How does a small protein grip a surface that mixes greasy methionines and leucines with charged side chains? It has to cover the nonpolar patches without leaving the polar groups stranded away from water. That is the problem posed by this largely helical site on a bacterial cyclase, and our binder is a nanobody.

The target sequence: MARIFLTHKVKDYDEWKEGYDADGERRQAAGLIEGGHFHSSDDRNSFLIVWDTEIGIDETTAMVTGMMADEELAKLMEEAGVLEKPEFWVA

The starting nanobody: QVQLVESGGGLVQPRGSLRLSCAASGFTFSNYPMSWYRQAPGKEREMVSTINPSSSYINYSDSVKGRFTISRDNAKNTVYLHMNSLKPEDTAVYYCNAGFSRYIPWGQGTQVTVSS

Backbone model:
Amino acid sequence: MARIFLTHKVKDYDEWKEGYDADGERRQAAGLIEGGHFHSSDDRNSFLIVWDTEIGIDETTAMVTGMMADEELAKLMEEAGVLEKPEFWVA
Amino acid sequence: QVQLVESGGGLVQPRGSLRLSCAASGFTFSNYPMSWYRQAPGKEREMVSTINPSSSYINYSDSVKGRFTISRDNAKNTVYLHMNSLKPEDTAVYYCNAGFSRYIPWGQGTQVTVSS
């Protein structure tokens, strides 16, 4: 079991959330359990995403670290309206 | 540019077998979980199977358990779906996907048709 904390800053949370919700099967298939979205009190478009996973902490850390270092994923996130590179923790 | 190309679909008799392939490019394949999905006409897309980077976590939908096997070859940037004991209800377009976020686009898919 591991927990992923990931920052997001987006152009418009409601538009981003629509795309996020439409893609729920992909997250579920990868073993991700919804842990919630936690918004900055001053900016709804800045928030923390939390997921739980049954995958162990070491493999989860390697996977998220590798994916967040991927320049092509960074470009796709920018195209989807993500304004800053996410920071993350795995615990 | 991220690209996922599915292949290996076709027309097959019931109880037959097919092997699907998904070739990935434009990202570091070995860091991503890979999944197969399928969508029949008029139905919602459904998960078929997923495999994590090390192949230590593999999940199957109940409808394909015992009949389908997912595997991956990180050196070839390819994920496979071996389908055995095929049934008419397995008829669908099959898609692979990478990662656990909405950002990776879907490929074109490969059609599997199981007929009597």

Residues are numbered sequentially along each chain, not by an antibody scheme. All structures and outcomes here come from computation, and none from experiment. Every edit is in the binder, and each variant is compared with the parent sequence, the best design up to that point.

Is the variant with Asn31Thr and Asn59Leu a weaker or stronger partner for the target? Apparently neither, by prediction. In CDR1, Asn31 rests against target Gly66; threonine keeps that contact, reaches Met67 and hydrogen-bonds to the backbone of Met63. In CDR2, Asn59 only grazes target Ala29, and leucine finds no lasting partner. The extra contacts bring no net benefit, and the parent stays.

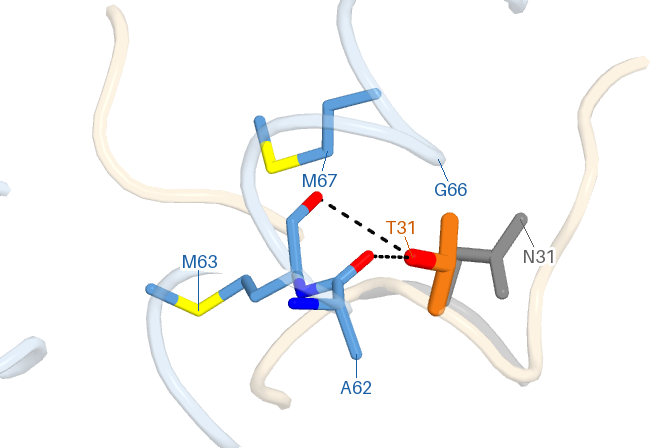
Asn31Thr near target Met63, Gly66 and Met67, with the old side chain gray, the new one orange and target residues blue. Here and below, any dashes link polar atoms that lie close in one sampled model; the description keeps to bonds found in a majority of the models.

Any binding penalty from Asn52Tyr? None is predicted, and no bonus either. This CDR2 asparagine hydrogen-bonds to target Glu59. Tyrosine bonds instead to the backbone of Ala30 and lies against Ala30, Ile55 and Glu59. It looks like an even trade, so Asn52 remains.

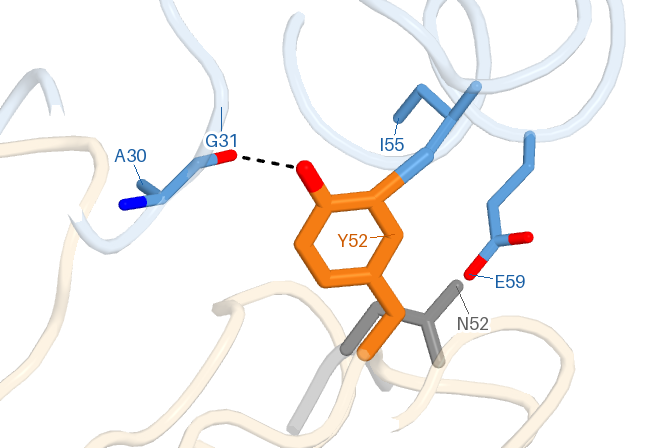
Asn52Tyr with target Ala30, Ile55 and Glu59.

Should the variant with Gly26Ser and Asn31Leu bind worse than the parent sequence? Yes, it is expected to. Both edits lie in CDR1 and change little locally: position 26 still skims target Glu72, and position 31 still meets Gly66. Elsewhere, despite some new contacts, binder Tyr32 loses its hydrogen bond to target Asp70 and binder Met47 leaves target Ala29. Those losses may explain the result, though we cannot say which edit causes them.

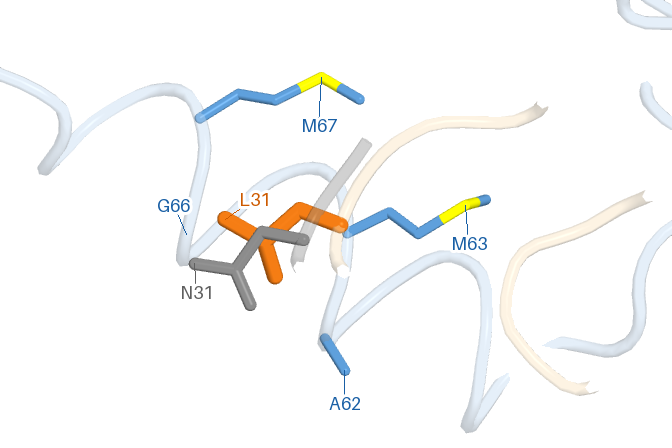
Asn31Leu with target Met63, Gly66 and Met67.

Say we engineer Tyr103Arg into the binder. Gain, loss, or no real change? A large predicted loss. This CDR3 tyrosine occupies a target pocket lined by Leu73, Met77, Ala80 and Val82, and hydrogen-bonds to His8 and Trp16. With arginine, the binder cannot be placed reliably at all. A charge is probably ill suited to such nonpolar surroundings.

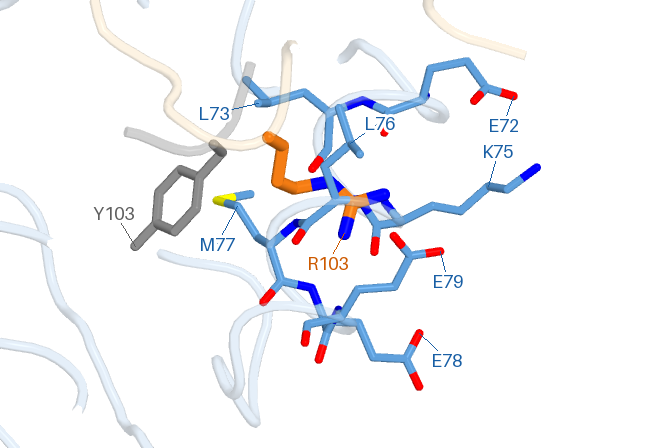
Tyr103Arg overlaid on the parent's pose, near target Leu73, Leu76 and Met77.

Do Thr50Arg and Arg102Ile make a weaker or stronger partner? Weaker, the prediction suggests. In CDR2, arginine reproduces threonine's contact and backbone hydrogen bond with target Ala29. In CDR3, Arg102 lies along target Gly19, Tyr20 and Asp23, bonding to Asp23 through its backbone; isoleucine drops that bond and Gly19 while reaching Arg27. Losing a positive charge beside an aspartate could hurt, as could adding one beside an alanine.

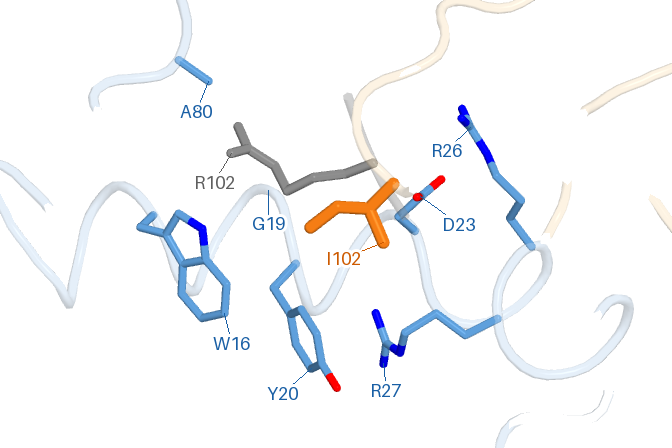
Arg102Ile with target Gly19, Tyr20, Asp23 and Arg27.

Is there a penalty for Pro53Trp with Tyr103Asp? Yes, a heavy one is predicted. The compact CDR2 proline sits against target Met63, and Tyr103 fills the nonpolar pocket; the variant has no trustworthy binding position. A charge at 103 again accompanies a collapse, but the bulky tryptophan could be equally responsible.

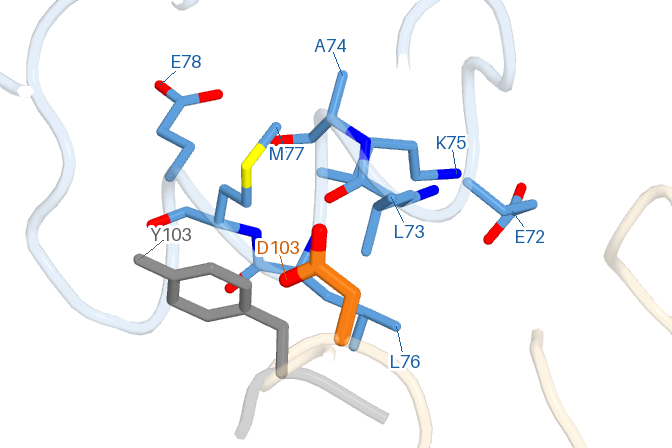
Tyr103Asp overlaid on the parent's pose, near target Leu73, Leu76 and Met77.

Would Thr50Ile with Asn97Asp bind worse than the parent sequence? No, it should bind about the same. Isoleucine gives up threonine's hydrogen bond to target Ala29 but covers both Ala29 and Ala30. In CDR3, aspartate turns a hydrogen bond with target Arg26 into a salt bridge, while binder Tyr103 loses its bond to target Trp16. Salt bridges often barely repay the cost of shedding water, which may apply here. Neither edit is kept.

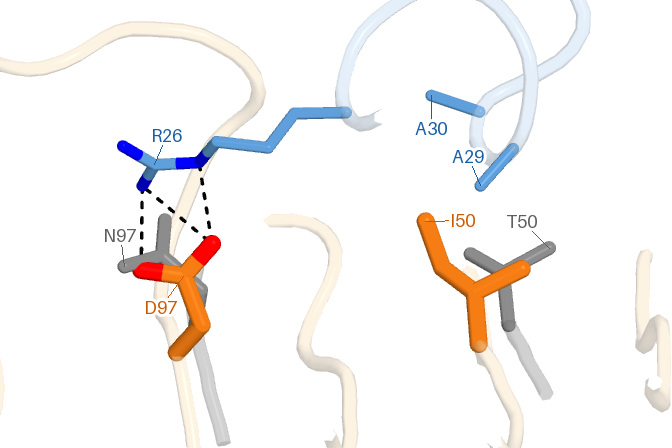
Thr50Ile and Asn97Asp with target Arg26, Ala29 and Ala30.

Suppose we make Tyr103Val. Gain, loss, or no change? A predicted gain. Valine abandons the pocket and the hydrogen bonds to target His8 and Trp16, touching only Leu76. Meanwhile binder Arg102 forms a salt bridge with target Asp23, and framework Met47 reaches target Glu25. Perhaps a small, neutral side chain lets the rest of the binder settle better, which would outweigh the lost contacts. This variant becomes the parent sequence.

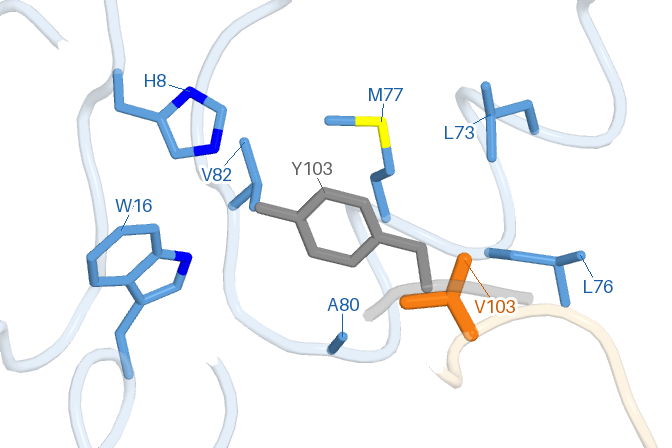
Tyr103Val with target His8, Trp16, Leu73, Leu76 and Met77.

Is the variant with Pro33Tyr and Ser101Met a weaker or stronger partner? Far weaker, by prediction. In the parent, Pro33 of CDR1 leans on target Met63, and the backbone of Ser101 in CDR3 bonds to target Arg26. The variant yields no dependable arrangement. Both edits enlarge small interface residues, so crowding is plausible at either.

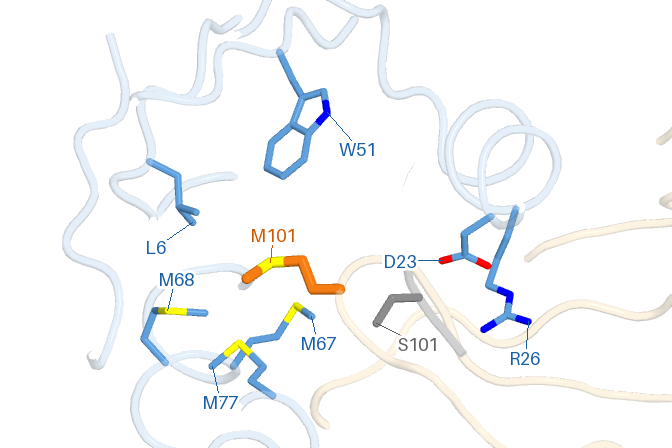
Ser101Met with target Asp23, Arg26, Trp51 and Met67.

Any penalty from Thr28Gly with Thr50Val? None; the pair is a predicted bonus. In the current parent, Thr28 of CDR1 hardly reaches target Asp70, whereas glycine bonds to it through its backbone. Valine covers target Ala29 and Ala30 as threonine does, but with a methyl in place of the hydroxyl. A closer backbone approach or a better nonpolar match could be the reason, even though binder Ser54 loses its backbone bond to target Glu59. Both edits enter the parent sequence.

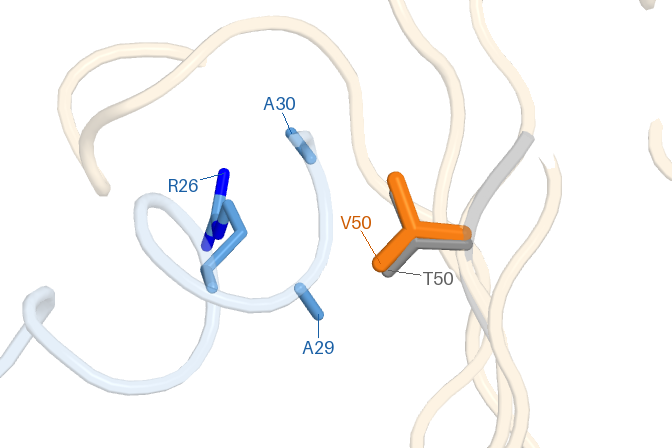
Thr50Val with target Arg26, Ala29 and Ala30.

Should Gly28Leu with Pro33Arg bind worse than this parent? Yes, much worse in the prediction. The edits replace the glycine that bonds to target Asp70 and the proline that meets target Met63, and the modelled complex becomes too uncertain to read. Both replacements for Pro33 have been large and have fared badly, although each came with another edit.

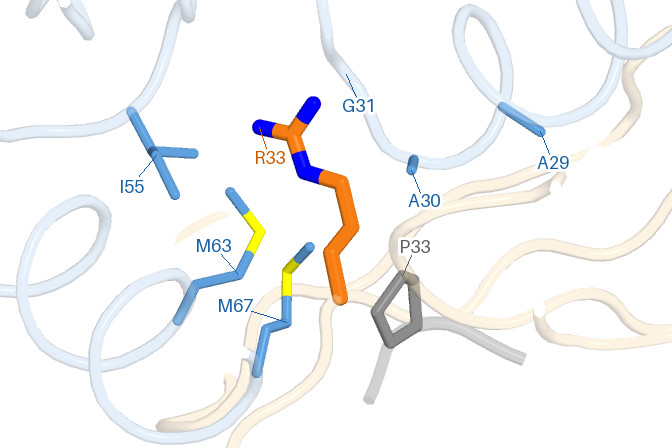
Pro33Arg with target Ala30, Ile55, Met63 and Met67.

Say we introduce Val103Phe. Gain, loss, or no real change? A large computed loss. Where valine touches only target Leu76, phenylalanine also reaches Leu73, Met77 and Ala80. But binder Tyr37 loses its hydrogen bond to target Arg26, and binder Met47 and Asn59 lose their hold on target Ala29. The ring seems to win local contact at the expense of the wider fit, and it lacks tyrosine's hydroxyl to bond within the pocket.

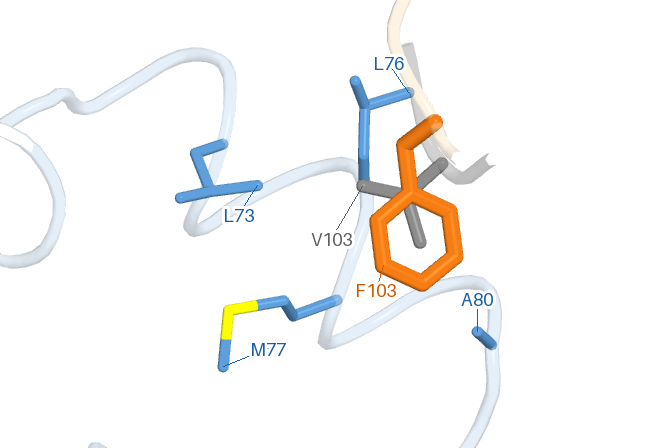
Val103Phe with target Leu73, Leu76, Met77 and Ala80.

Do Val50Ile and Phe100Trp give a weaker or stronger partner? Neither, as modelled. Isoleucine covers the same target alanines as valine. In CDR3, Phe100 sits among target Arg27, Ala30, Leu32, Met63 and Met67; tryptophan leaves Arg27, extends to Ile4, Thr53, Ile55 and Thr60, and bonds to the backbone of Ala30. Losses elsewhere, including binder Tyr37's bond to target Arg26, may cancel the fuller fit. The parent is unchanged.

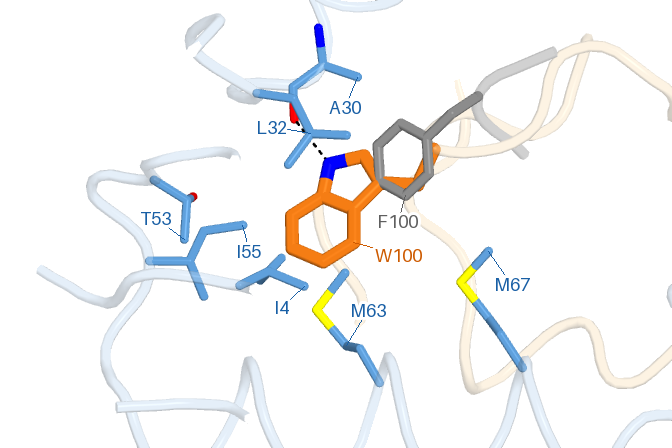
Phe100Trp with target Ile4, Ala30, Leu32, Ile55, Met63 and Met67.

Is there a cost to Val50Ile with Asn52Trp? None is predicted, nor any reward. Isoleucine again mimics valine. Tryptophan exchanges the hydrogen bond to target Glu59 for one to the backbone of Ala30, and spreads over Ile55, Glu59 and Met63. As with tyrosine, position 52 seems to accept a ring without profiting from it, and we keep the parent.

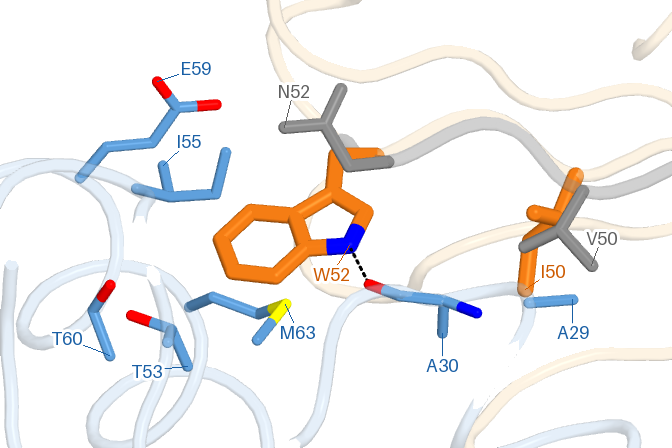
Asn52Trp and Val50Ile with target Ala29, Ala30, Ile55, Glu59 and Met63.

Would the Ser101Asn variant bind worse than the parent sequence? Yes, it is predicted to be far worse. The backbone bond to target Arg26 survives, and binder Ser54 even regains its backbone bond to target Glu59, so the contacts do not explain the drop. Taken with the methionine variant, it suggests that position 101 needs to stay small.

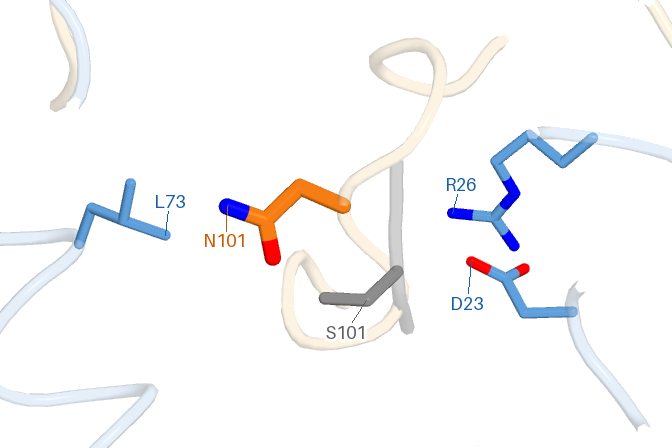
Ser101Asn with target Asp23, Arg26 and Leu73.

Suppose we combine Phe100Trp and Arg102Tyr. Gain, loss, or no change? A gain, as computed. Tryptophan makes the same broad contacts as before, including the bond to target Ala30. Position 102 leaves target Ala22 and Asp23, giving up its salt bridge, and the tyrosine bonds to His8 and Trp16 while nestling against Leu76, Met77 and Ala80. It thus takes over the pocket that Tyr103 once held. Since Trp100 brought no gain alongside Ile50, the tyrosine may be the difference, but it is never tested alone. Both edits pass into the parent sequence.

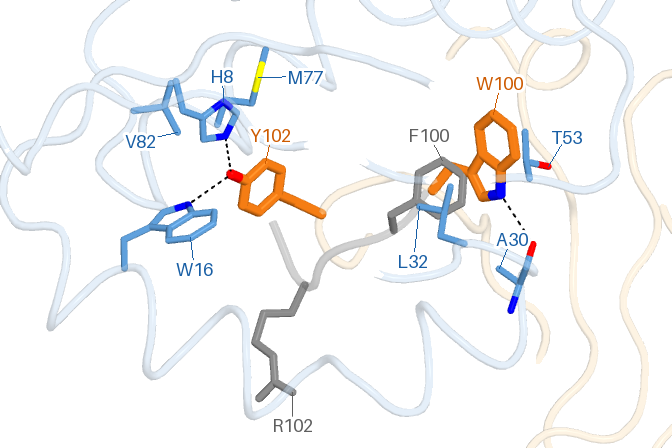
Phe100Trp and Arg102Tyr with target His8, Trp16, Ala30, Leu32 and Met77.

Does Val103Tyr make a weaker or stronger partner? Weaker, according to the prediction. Valine now rests against target Arg26; tyrosine turns to Leu73, Leu76, Met77 and Ala80 and bonds to Trp16. Binder Tyr102 picks up target Gly19 and Asp23, while binder Ala98 loses its backbone bond to target Arg26. The neighbouring tyrosines probably compete for the same pocket.

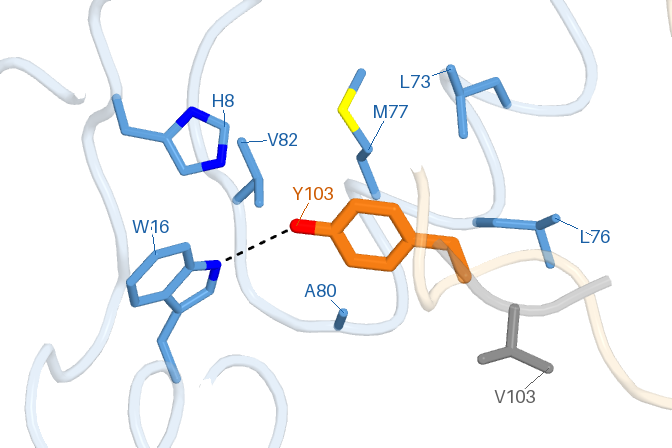
Val103Tyr with target Trp16, Leu73, Leu76, Met77 and Ala80.

Any penalty from Phe27Ile with Ser54Asn? Yes, a large predicted penalty. In CDR1, Phe27 lies against target Glu72, whereas isoleucine merely brushes Asp70. In CDR2, Ser54 bonds to target Glu59 through both backbone and side chain; asparagine keeps only the side-chain bond, and binder Ser56 lets go of Glu59 too. Either loop could account for the loss.

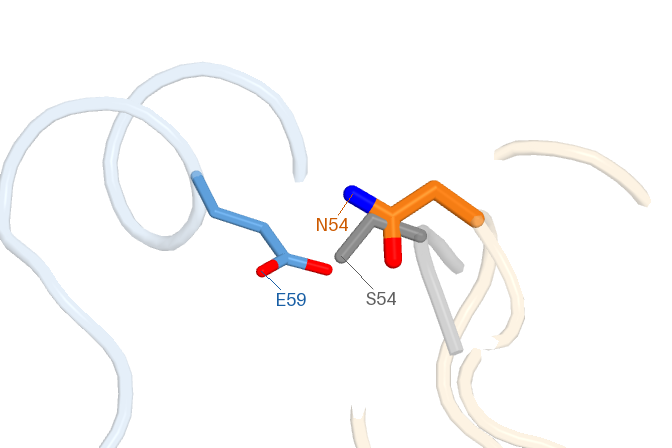
Ser54Asn with target Glu59.

The best design overall therefore carries Thr28Gly, Thr50Val, Phe100Trp, Arg102Tyr and Tyr103Val. It is predicted to bind far better than the starting nanobody, and its interface is modelled with confidence.

Its sequence: QVQLVESGGGLVQPRGSLRLSCAASGFGFSNYPMSWYRQAPGKEREMVSVINPSSSYINYSDSVKGRFTISRDNAKNTVYLHMNSLKPEDTAVYYCNAGWSYVIPWGQGTQVTVSS

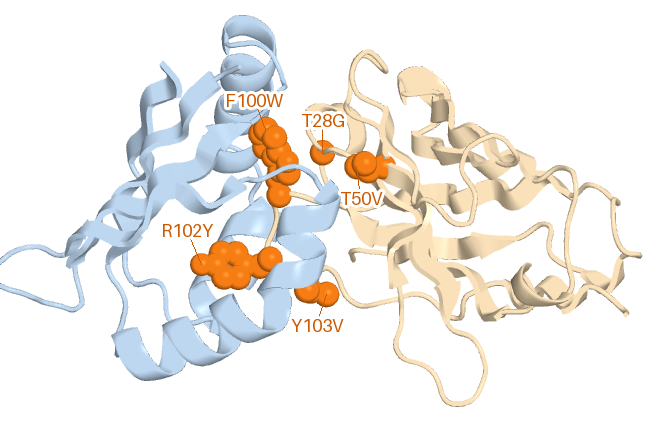
The final complex, with the target pale blue, the binder pale orange and the side chains that differ from the start as orange spheres.

What does this target want from a binder? The predictions favor an interface centered on CDR3: a large aromatic at 100 among target Leu32, Ile55, Met63 and Met67, and a tyrosine at 102 whose ring meets the pocket's nonpolar wall while its hydroxyl reaches target His8 and Trp16. Beside them, they favor serine at 101, its backbone bonded to target Arg26, and a small nonpolar residue at 103.

Around that core, the favored design presents Gly28 and Tyr32 to target Asp70, Phe27 to target Glu72, and compact prolines at 33 and 53 to target Met63. Its Asn52, Ser54 and Ser56 offer hydrogen bonds to target Glu59, and position 50 suits valine or isoleucine. The predictions argue against a charge or a ring at 103, against enlarging 101 and, less certainly, against bulk at 33 or 53. Added contacts appear worthwhile only when the rest of the interface stays well seated.